Variants of a minibinder against ribosomal silencing factor RsfS

The binder covered a surface of the bacterial ribosomal silencing factor RsfS made up of a serine-containing loop, the face of several strands, and a helical stretch with aromatic and aliphatic side chains. The 68-residue minibinder met it with its second and third helices and the loop between them. Every structure here was predicted, and every binding outcome was inferred from those predictions without any measurement.

Target sequence: MEERELLRKIIGLLDDKKGEDIVAFKINEVSSLADYILICTANSEVHARALAETLIEEMKKKGVSYIAVEGKENSQWICVDYGEIIVHIMTAASREFYHLESIWGACEKITSESIDVGK

Starting binder sequence: SNKTIEELLAEAKEVAEKFVKEYPGLSAVEIGEKAVREVFKRYGLVSKLLLTRLMQGATKYAEEVMRQ

Predicted starting complex, target first:
């Protein structure tokens, strides 16, 4: 599955499960970390865990397994690593505190709205 | 053997400060990642969550050093 198609499926799934403020950055030109970093807001720790669990389950049905998942125990910031795409699910407080997306400001930004348009 | 996040960030900032001078063509995010990966190499760390958390701090510090 192409990385862009995989990204679209992940964004759609998180949006369907009421993940908020979903943004991705294409970082492959400035980082070896991944091709894309995706950041999604959960409205609570419980919601963050549910988003991560649903993501993992639905992606597994599509034949896509994660490499690692971290942060489930405290759930203010959960990281699901798919290799080419790293998914960060964060409570609003955690997302505001860390300003994670500020370090990717020069990169191409993709949203749930633009991913459908940019085919 | 157990390093705190604060201790790891302090080390990453020291390395980033050195790398700002050593790699004048790199951006703050590239320096931040390079610095954190150097610290990870020292301690055999592999966590993507920890790497990202330290990158945020190291990148901001590199930006501050570059403005001086």
């Amino acid at each position: 599955m192409e990385e862009r198609e995989l990204l679209r499926k992940i964004i759609g799934l998180l949006d369907d499960k009421k993940g908020e403020d979903i943004v991705a950055f294409k970082i492959n030109e400035v980082s070896s970390l991944a091709d894309y970093i995706l950041i999604c807001t959960a409205n609570s720790e419980v919601h963050a865990r549910a988003l991560a669990e649903t993501l993992i389950e639905e992606m597994k049905k599509k034949g896509v397994s994660y490499i690692a998942v971290e942060g489930k125990e405290n759930s203010q910031w959960i990281c699901v690593d798919y290799g080419e795409i790293i998914v960060h699910i964060m409570t609003a407080a955690s997302r505001e505190f860390y300003h994670l997306e500020s370090i990717w400001g020069a990169c191409e930004k993709i949203t749930s709205e633009s991913i459908d348009v940019g085919k | 053997s157990n390093k705190t996040i604060e201790e790891l960030l302090a080390e990453a900032k020291e390395v980033a400060e050195k790398f700002v001078k050593e790699y004048p063509g790199l951006s703050a995010v590239e320096i931040g990642e390079k610095a954190v990966r150097e610290v990870f190499k020292r301690y055999g760390l592999v966590s993507k969550l920890l790497l990202t958390r330290l990158m945020q701090g190291a990148t901001k510090y590199a930006e501050e050093v570059m403005r001086q």

Binder helix 2 lay along the target loop from Val30 to Leu33, while helix 3 ran from target Glu70 and Trp77 on the strands toward Tyr98, Leu100 and Ile103. Each variant was made from, and compared with, the reference, meaning the best design up to that point.

1. L49R. Binder Leu49, early in helix 3, rested against target Glu70, Trp77 and Cys79, with its backbone hydrogen-bonded to Glu70. Swapped into the starting design, the mutation boosted predicted binding. Arg49 kept those contacts and added a salt bridge to target Glu70 and a hydrogen bond to the Trp77 backbone, which may have outweighed contacts lost by binder Thr52 and Arg53. This variant became the reference.

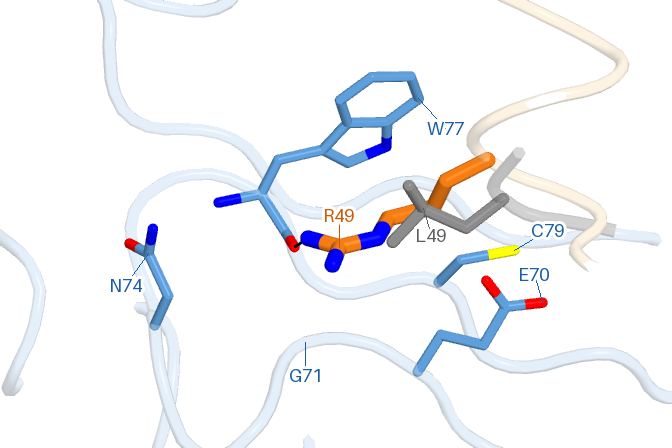
L49R beside target Glu70, Trp77 and Cys79, with the old side chain in gray, the new one in orange and target residues in blue. Each close-up shows one of several predicted models, with close polar atoms joined by dashes; the description keeps to bonds found in a majority of the models.

2. R49D. Binder Arg49 paired with target Glu70 and lay against Trp77 and Cys79. It seemed from the prediction that R49D, when placed in the reference, was highly unfavorable to binding. The variant could not be placed on the target reliably, so its contacts were unknown. A short acidic side chain would probably give up packing and repel target Glu70. Arg49 stayed.

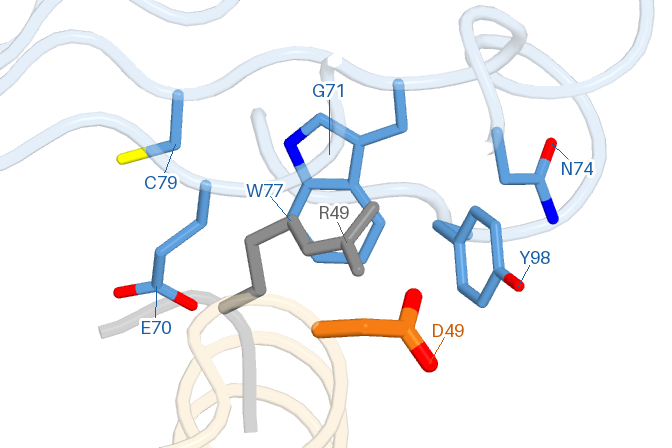
R49D laid onto the earlier design's pose, near target Glu70, Trp77 and Cys79.

3. Q56I. Binder Gln56, in helix 3, touched target His99 and Ile103 and hydrogen-bonded to Ser102. The Q56I variant's modelled grip on the target was tighter than before. Ile56 gave up the hydrogen bond and settled against target Leu100 and Ile103, and binder Thr59 also gained contact with Ile103. A branched hydrocarbon likely suited this nonpolar patch better than an amide. The mutation was carried forward.

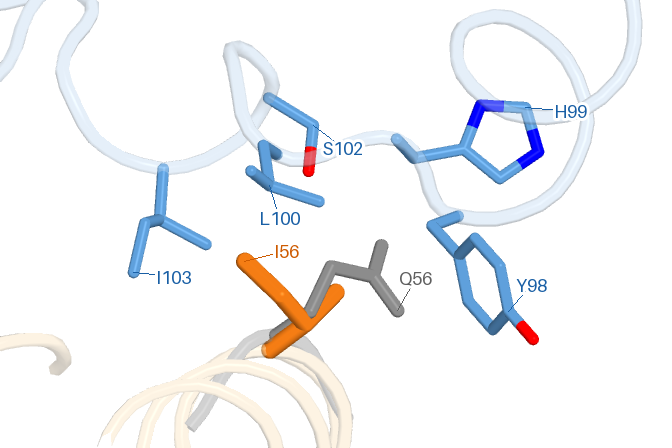
Q56I among target Tyr98, His99, Leu100, Ser102 and Ile103.

4. R49E. Binder Arg49 still formed its salt bridge with target Glu70 and its hydrogen bond to the Trp77 backbone. In the mutant, predicted binding was greatly diminished. Glu49 touched target Glu70 and Cys79 but lost Trp77, and it put a negative charge beside that of Glu70. Repulsion would account for both acidic replacements. The reference was unchanged.

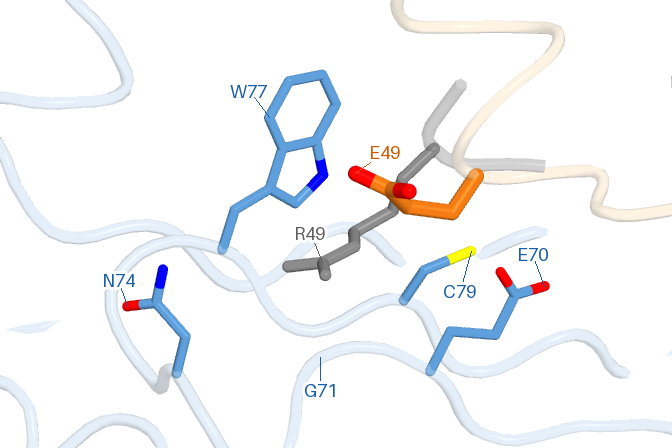
R49E with target Glu70, Trp77 and Cys79.

5. T59L. Binder Thr59, farther along helix 3, leaned on target Ile103. Swapped into the reference, T59L impaired computed binding. Leu59 met the same residue, while binder Ile56 lost target Leu100 and binder Thr52 gained target Trp77. The larger side chain may have nudged the helix out of its best fit. Thr59 was kept.

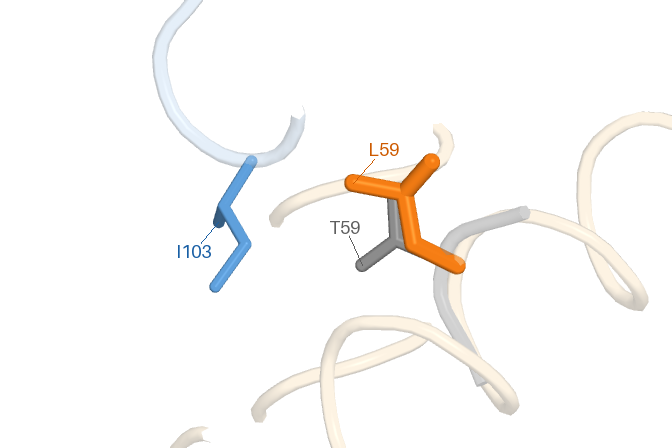
T59L next to target Ile103.

6. E30Q. Binder Glu30, in helix 2, lay against target Val30. The mutation appeared inconsequential for predicted binding. Gln30 only grazed target Glu29 and Val30, suggesting that the charge at this position contributed little. The mutation was not carried forward.

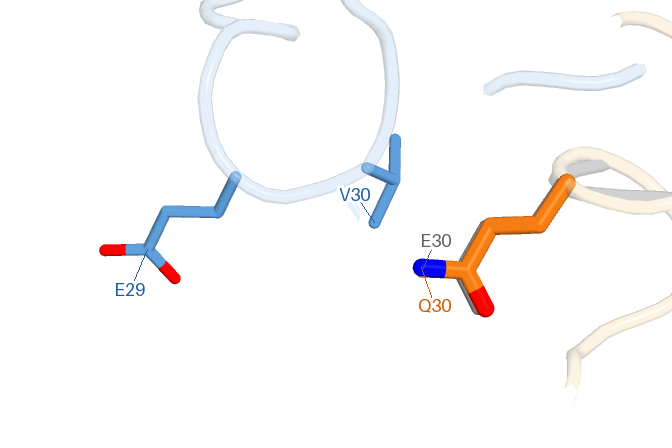
E30Q beside target Glu29 and Val30.

7. R49L. This mutation restored the starting residue in place of binder Arg49, which contacted target Glu70, Trp77 and Cys79. The variant's predicted grip was tighter than before. Leu49 lost the salt bridge but kept the packing and the backbone bond to target Glu70. Binder Thr52 regained target Trp77 and His88, and binder Lys48 reached target Ile86. The preference was the reverse of that in variant 1, perhaps because Ile56 was now present, though the contacts did not settle why. This variant became the reference.

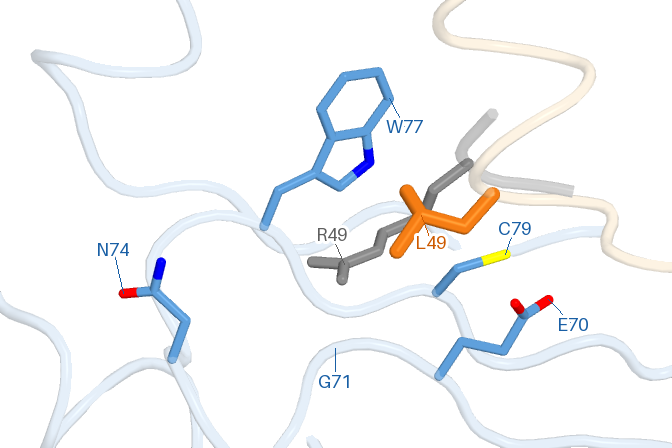
R49L against target Glu70, Trp77 and Cys79.

8. R53E. Binder Arg53, in helix 3, lay across target Trp77 and Tyr98 and hydrogen-bonded to the latter. In the mutant, computed binding was preserved. Glu53 made the same contacts, although binder Lys48 lost target Ile86. The sign of the charge apparently mattered little beside these rings. Arg53 stayed.

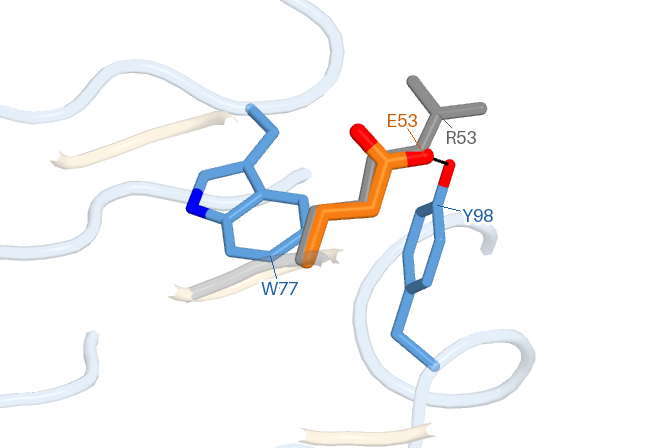
R53E with target Trp77 and Tyr98.

9. L51M. Binder Leu51, in helix 3, touched target Leu33. Introduced into the reference, L51M did not appreciably alter predicted binding. Met51 covered the same residue, as seemed reasonable for a nonpolar side chain of similar size. Leu51 was retained.

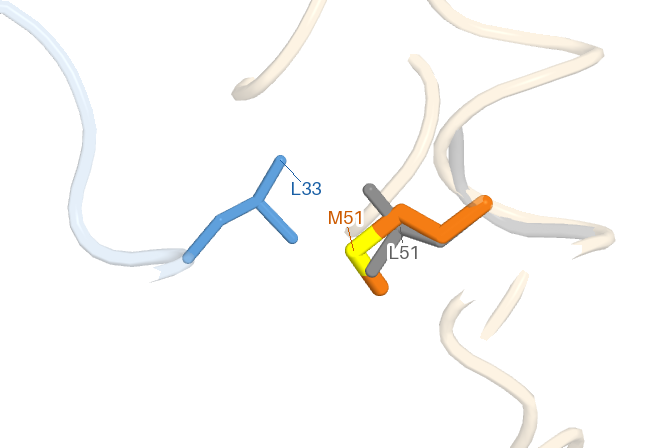
L51M next to target Leu33.

10. R53I. Binder Arg53 combined packing against target Trp77 and Tyr98 with a hydrogen bond to Tyr98. It seemed that R53I was inconsequential for modelled binding. Ile53 kept contact with both rings without the hydrogen bond, which was therefore probably dispensable. Binder Lys48 again lost target Ile86. The reference stood.

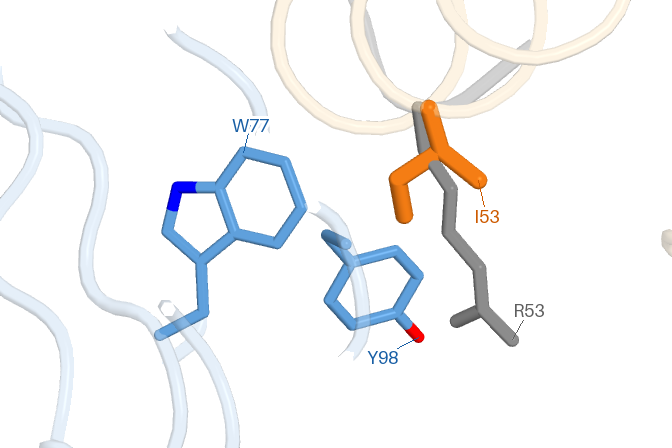
R53I beside target Trp77 and Tyr98.

11. E33F. Binder Glu33, in helix 2, hydrogen-bonded to target Ser31 and Ser32, including the Ser32 backbone. The E33F variant's predicted grip was far looser than before. Phe33 lay against target Ser31, Ser32 and Leu33 but made no hydrogen bonds, and binder Met55 lost target Leu33. The ring likely covered polar groups without offering them a partner. Glu33 was kept.

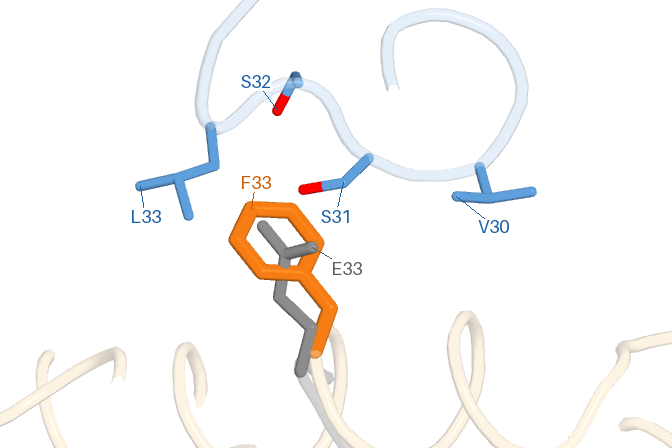
E33F at the target loop of Val30, Ser31, Ser32 and Leu33.

12. E33Q. An amide of nearly the same shape replaced the carboxylate with which binder Glu33 held target Ser31 and Ser32. In this mutant, predicted binding was sharply diminished. Gln33 bonded to target Ser31 but not Ser32, and binder Val29 and Glu30 both lost target Val30. A new bond from binder Lys60 to the target Tyr98 backbone evidently did not compensate. The loop seemed to need a carboxylate, which accepts hydrogen bonds on both oxygens. Glu33 again stayed.

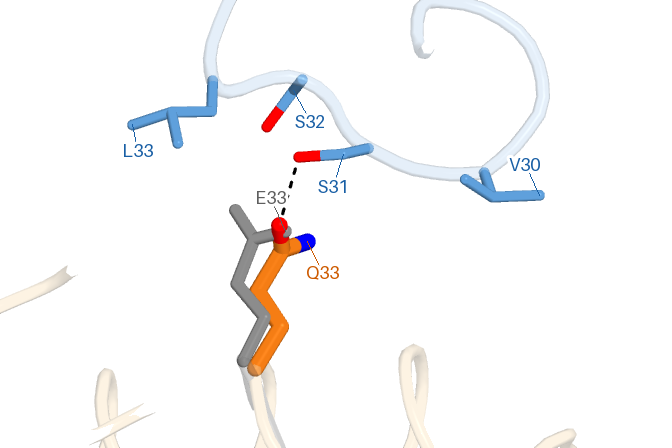
E33Q with target Val30, Ser31, Ser32 and Leu33.

13. V29W. Binder Val29, in helix 2, nestled among target Val30, Ile103 and Trp104. Swapped into the reference, V29W severely impaired computed binding. Trp29 touched target Val30 and Ile103 but not Trp104, and binder Glu33 lost its bond to the target Ser32 backbone. The bulky indole probably pushed helix 2 away from the loop. Val29 was retained.

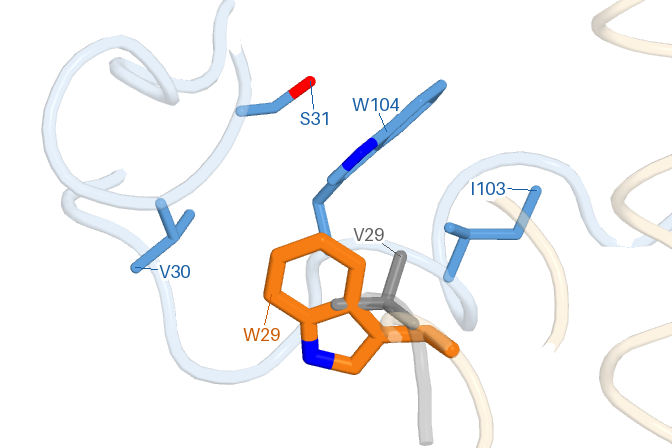
V29W among target Val30, Ser31, Ile103 and Trp104.

14. M55F. Binder Met55, in helix 3, reached target Leu33, Ile103 and Trp104. When placed in the reference, M55F appeared strongly unfavorable to predicted binding. Phe55 met the same residues, but binder Val29 lost target Val30 and Trp104, and binder Glu30 also lost target Val30. A rigid ring may have wedged open a space that flexible methionine fitted. Met55 stayed.

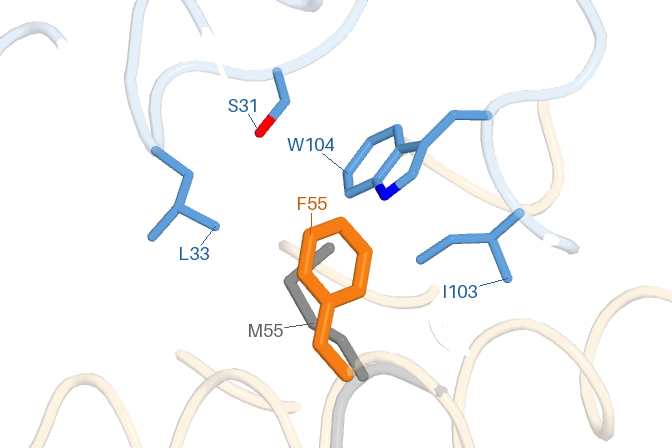
M55F among target Leu33, Ile103 and Trp104.

15. R53Y. Binder Arg53 rested on the rings of target Trp77 and Tyr98. The R53Y variant's modelled grip was looser than before. Tyr53 touched both without a hydrogen bond, while binder Met55 lost target Leu33 and binder Lys60 lost its bond to target Ser102. Since isoleucine had shed the Tyr98 bond harmlessly, the bulk of the ring was the likelier cause. The reference was unchanged.

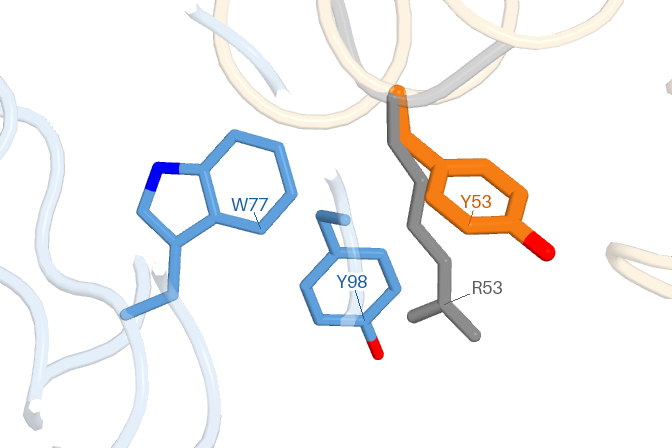
R53Y against target Trp77 and Tyr98.

16. R37K. Binder Arg37, in helix 2, hydrogen-bonded to target Ser32. In the mutant, predicted binding was preserved. Lys37 made the same bond, so either long, basic donor seemed adequate. Arg37 was kept.

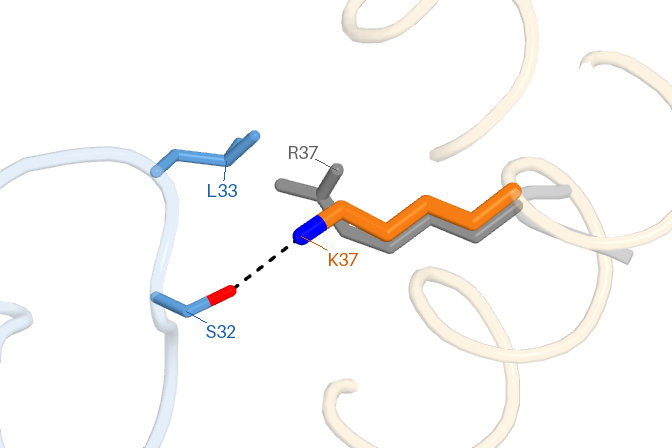
R37K near target Ser32 and Leu33.

17. V29Y. Binder Val29 made nonpolar contacts with target Val30, Ile103 and Trp104. Introduced into the reference, V29Y greatly impaired modelled binding. Tyr29 kept those contacts and added hydrogen bonds to target Ser31 and Trp104, but binder Glu33 lost its bonds to target Ser32. As with tryptophan, a large ring appeared to disturb the neighboring polar network. Val29 stayed.

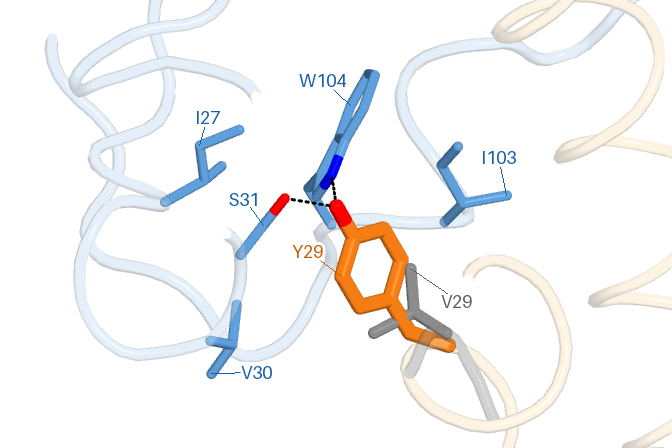
V29Y with target Val30, Ser31, Ile103 and Trp104.

18. E30Q. This mutation was repeated, now with Leu49 in the reference, where binder Glu30 still touched target Val30. It seemed inconsequential for computed binding. Gln30 maintained that contact, again suggesting little need for the charge. The reference stood.

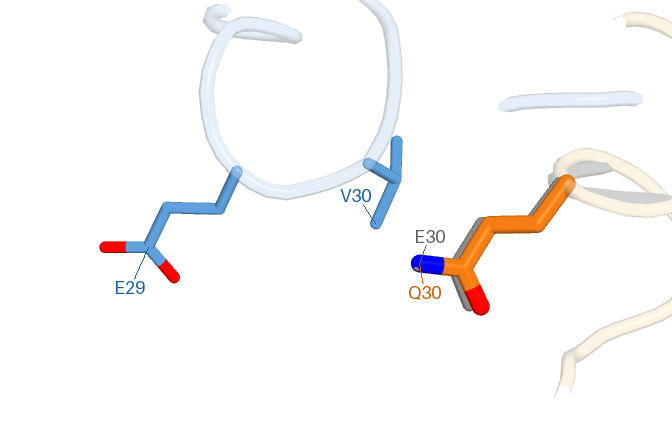
E30Q next to target Glu29 and Val30.

19. R53L. Binder Arg53 contacted target Trp77 and Tyr98, hydrogen-bonding to Tyr98. The R53L variant's predicted grip was no tighter or looser than before. Leu53 lay against both rings without the bond, and binder Lys48 lost target Ile86. As with isoleucine, aliphatic packing appeared sufficient. Arg53 was retained.

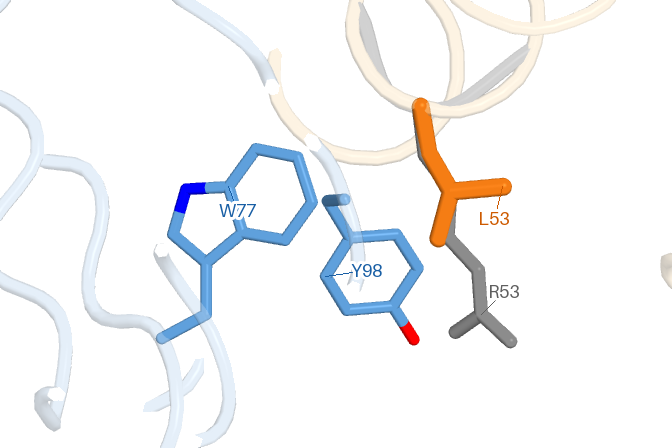
R53L beside target Trp77 and Tyr98.

The best design overall was variant 7. Because position 49 had returned to leucine, it differed from the start only by Q56I. Its predicted binding was far better than that of the starting design, and its interface was modelled with confidence.

Final binder sequence: SNKTIEELLAEAKEVAEKFVKEYPGLSAVEIGEKAVREVFKRYGLVSKLLLTRLMIGATKYAEEVMRQ

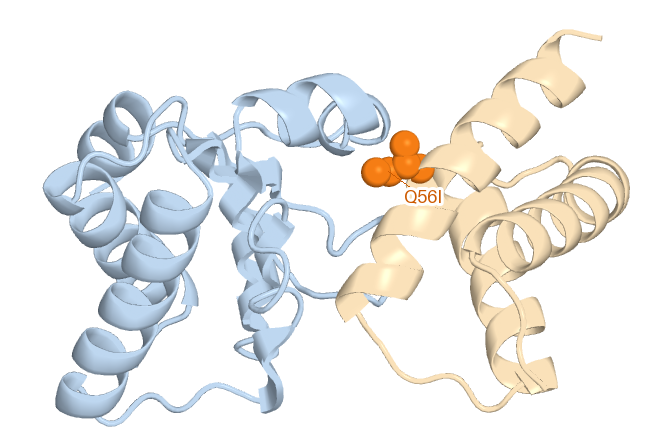
The whole final complex, with the target in pale blue, the binder in pale orange and the Q56I side chain as orange spheres.

On helix 2, the predictions favored glutamate at binder position 33 to hold target Ser31 and Ser32, and a compact nonpolar residue at position 29 against target Val30, Ile103 and Trp104. On helix 3, they favored flexible methionine at 55, isoleucine at 56 against target Leu100 and Tyr98, and threonine over leucine at 59. At 49, leucine was preferred to arginine once Ile56 was present. Binder Ser47, Lys48 and Thr52 engaged target Glu70, Asp81 and Trp77, respectively, but were never varied.

Other binder positions were more forgiving: 30 accepted glutamine, 37 lysine, 51 methionine, and 53 glutamate, isoleucine or leucine. The predictions argued against an acid at 49 beside target Glu70, against losing the carboxylate at 33, and against aromatic rings at 29, 33, 53 or 55. Those rings all touched the target, but other binder residues lost contacts, so the favored side chains were those that fitted their own site while leaving the surrounding interface largely intact.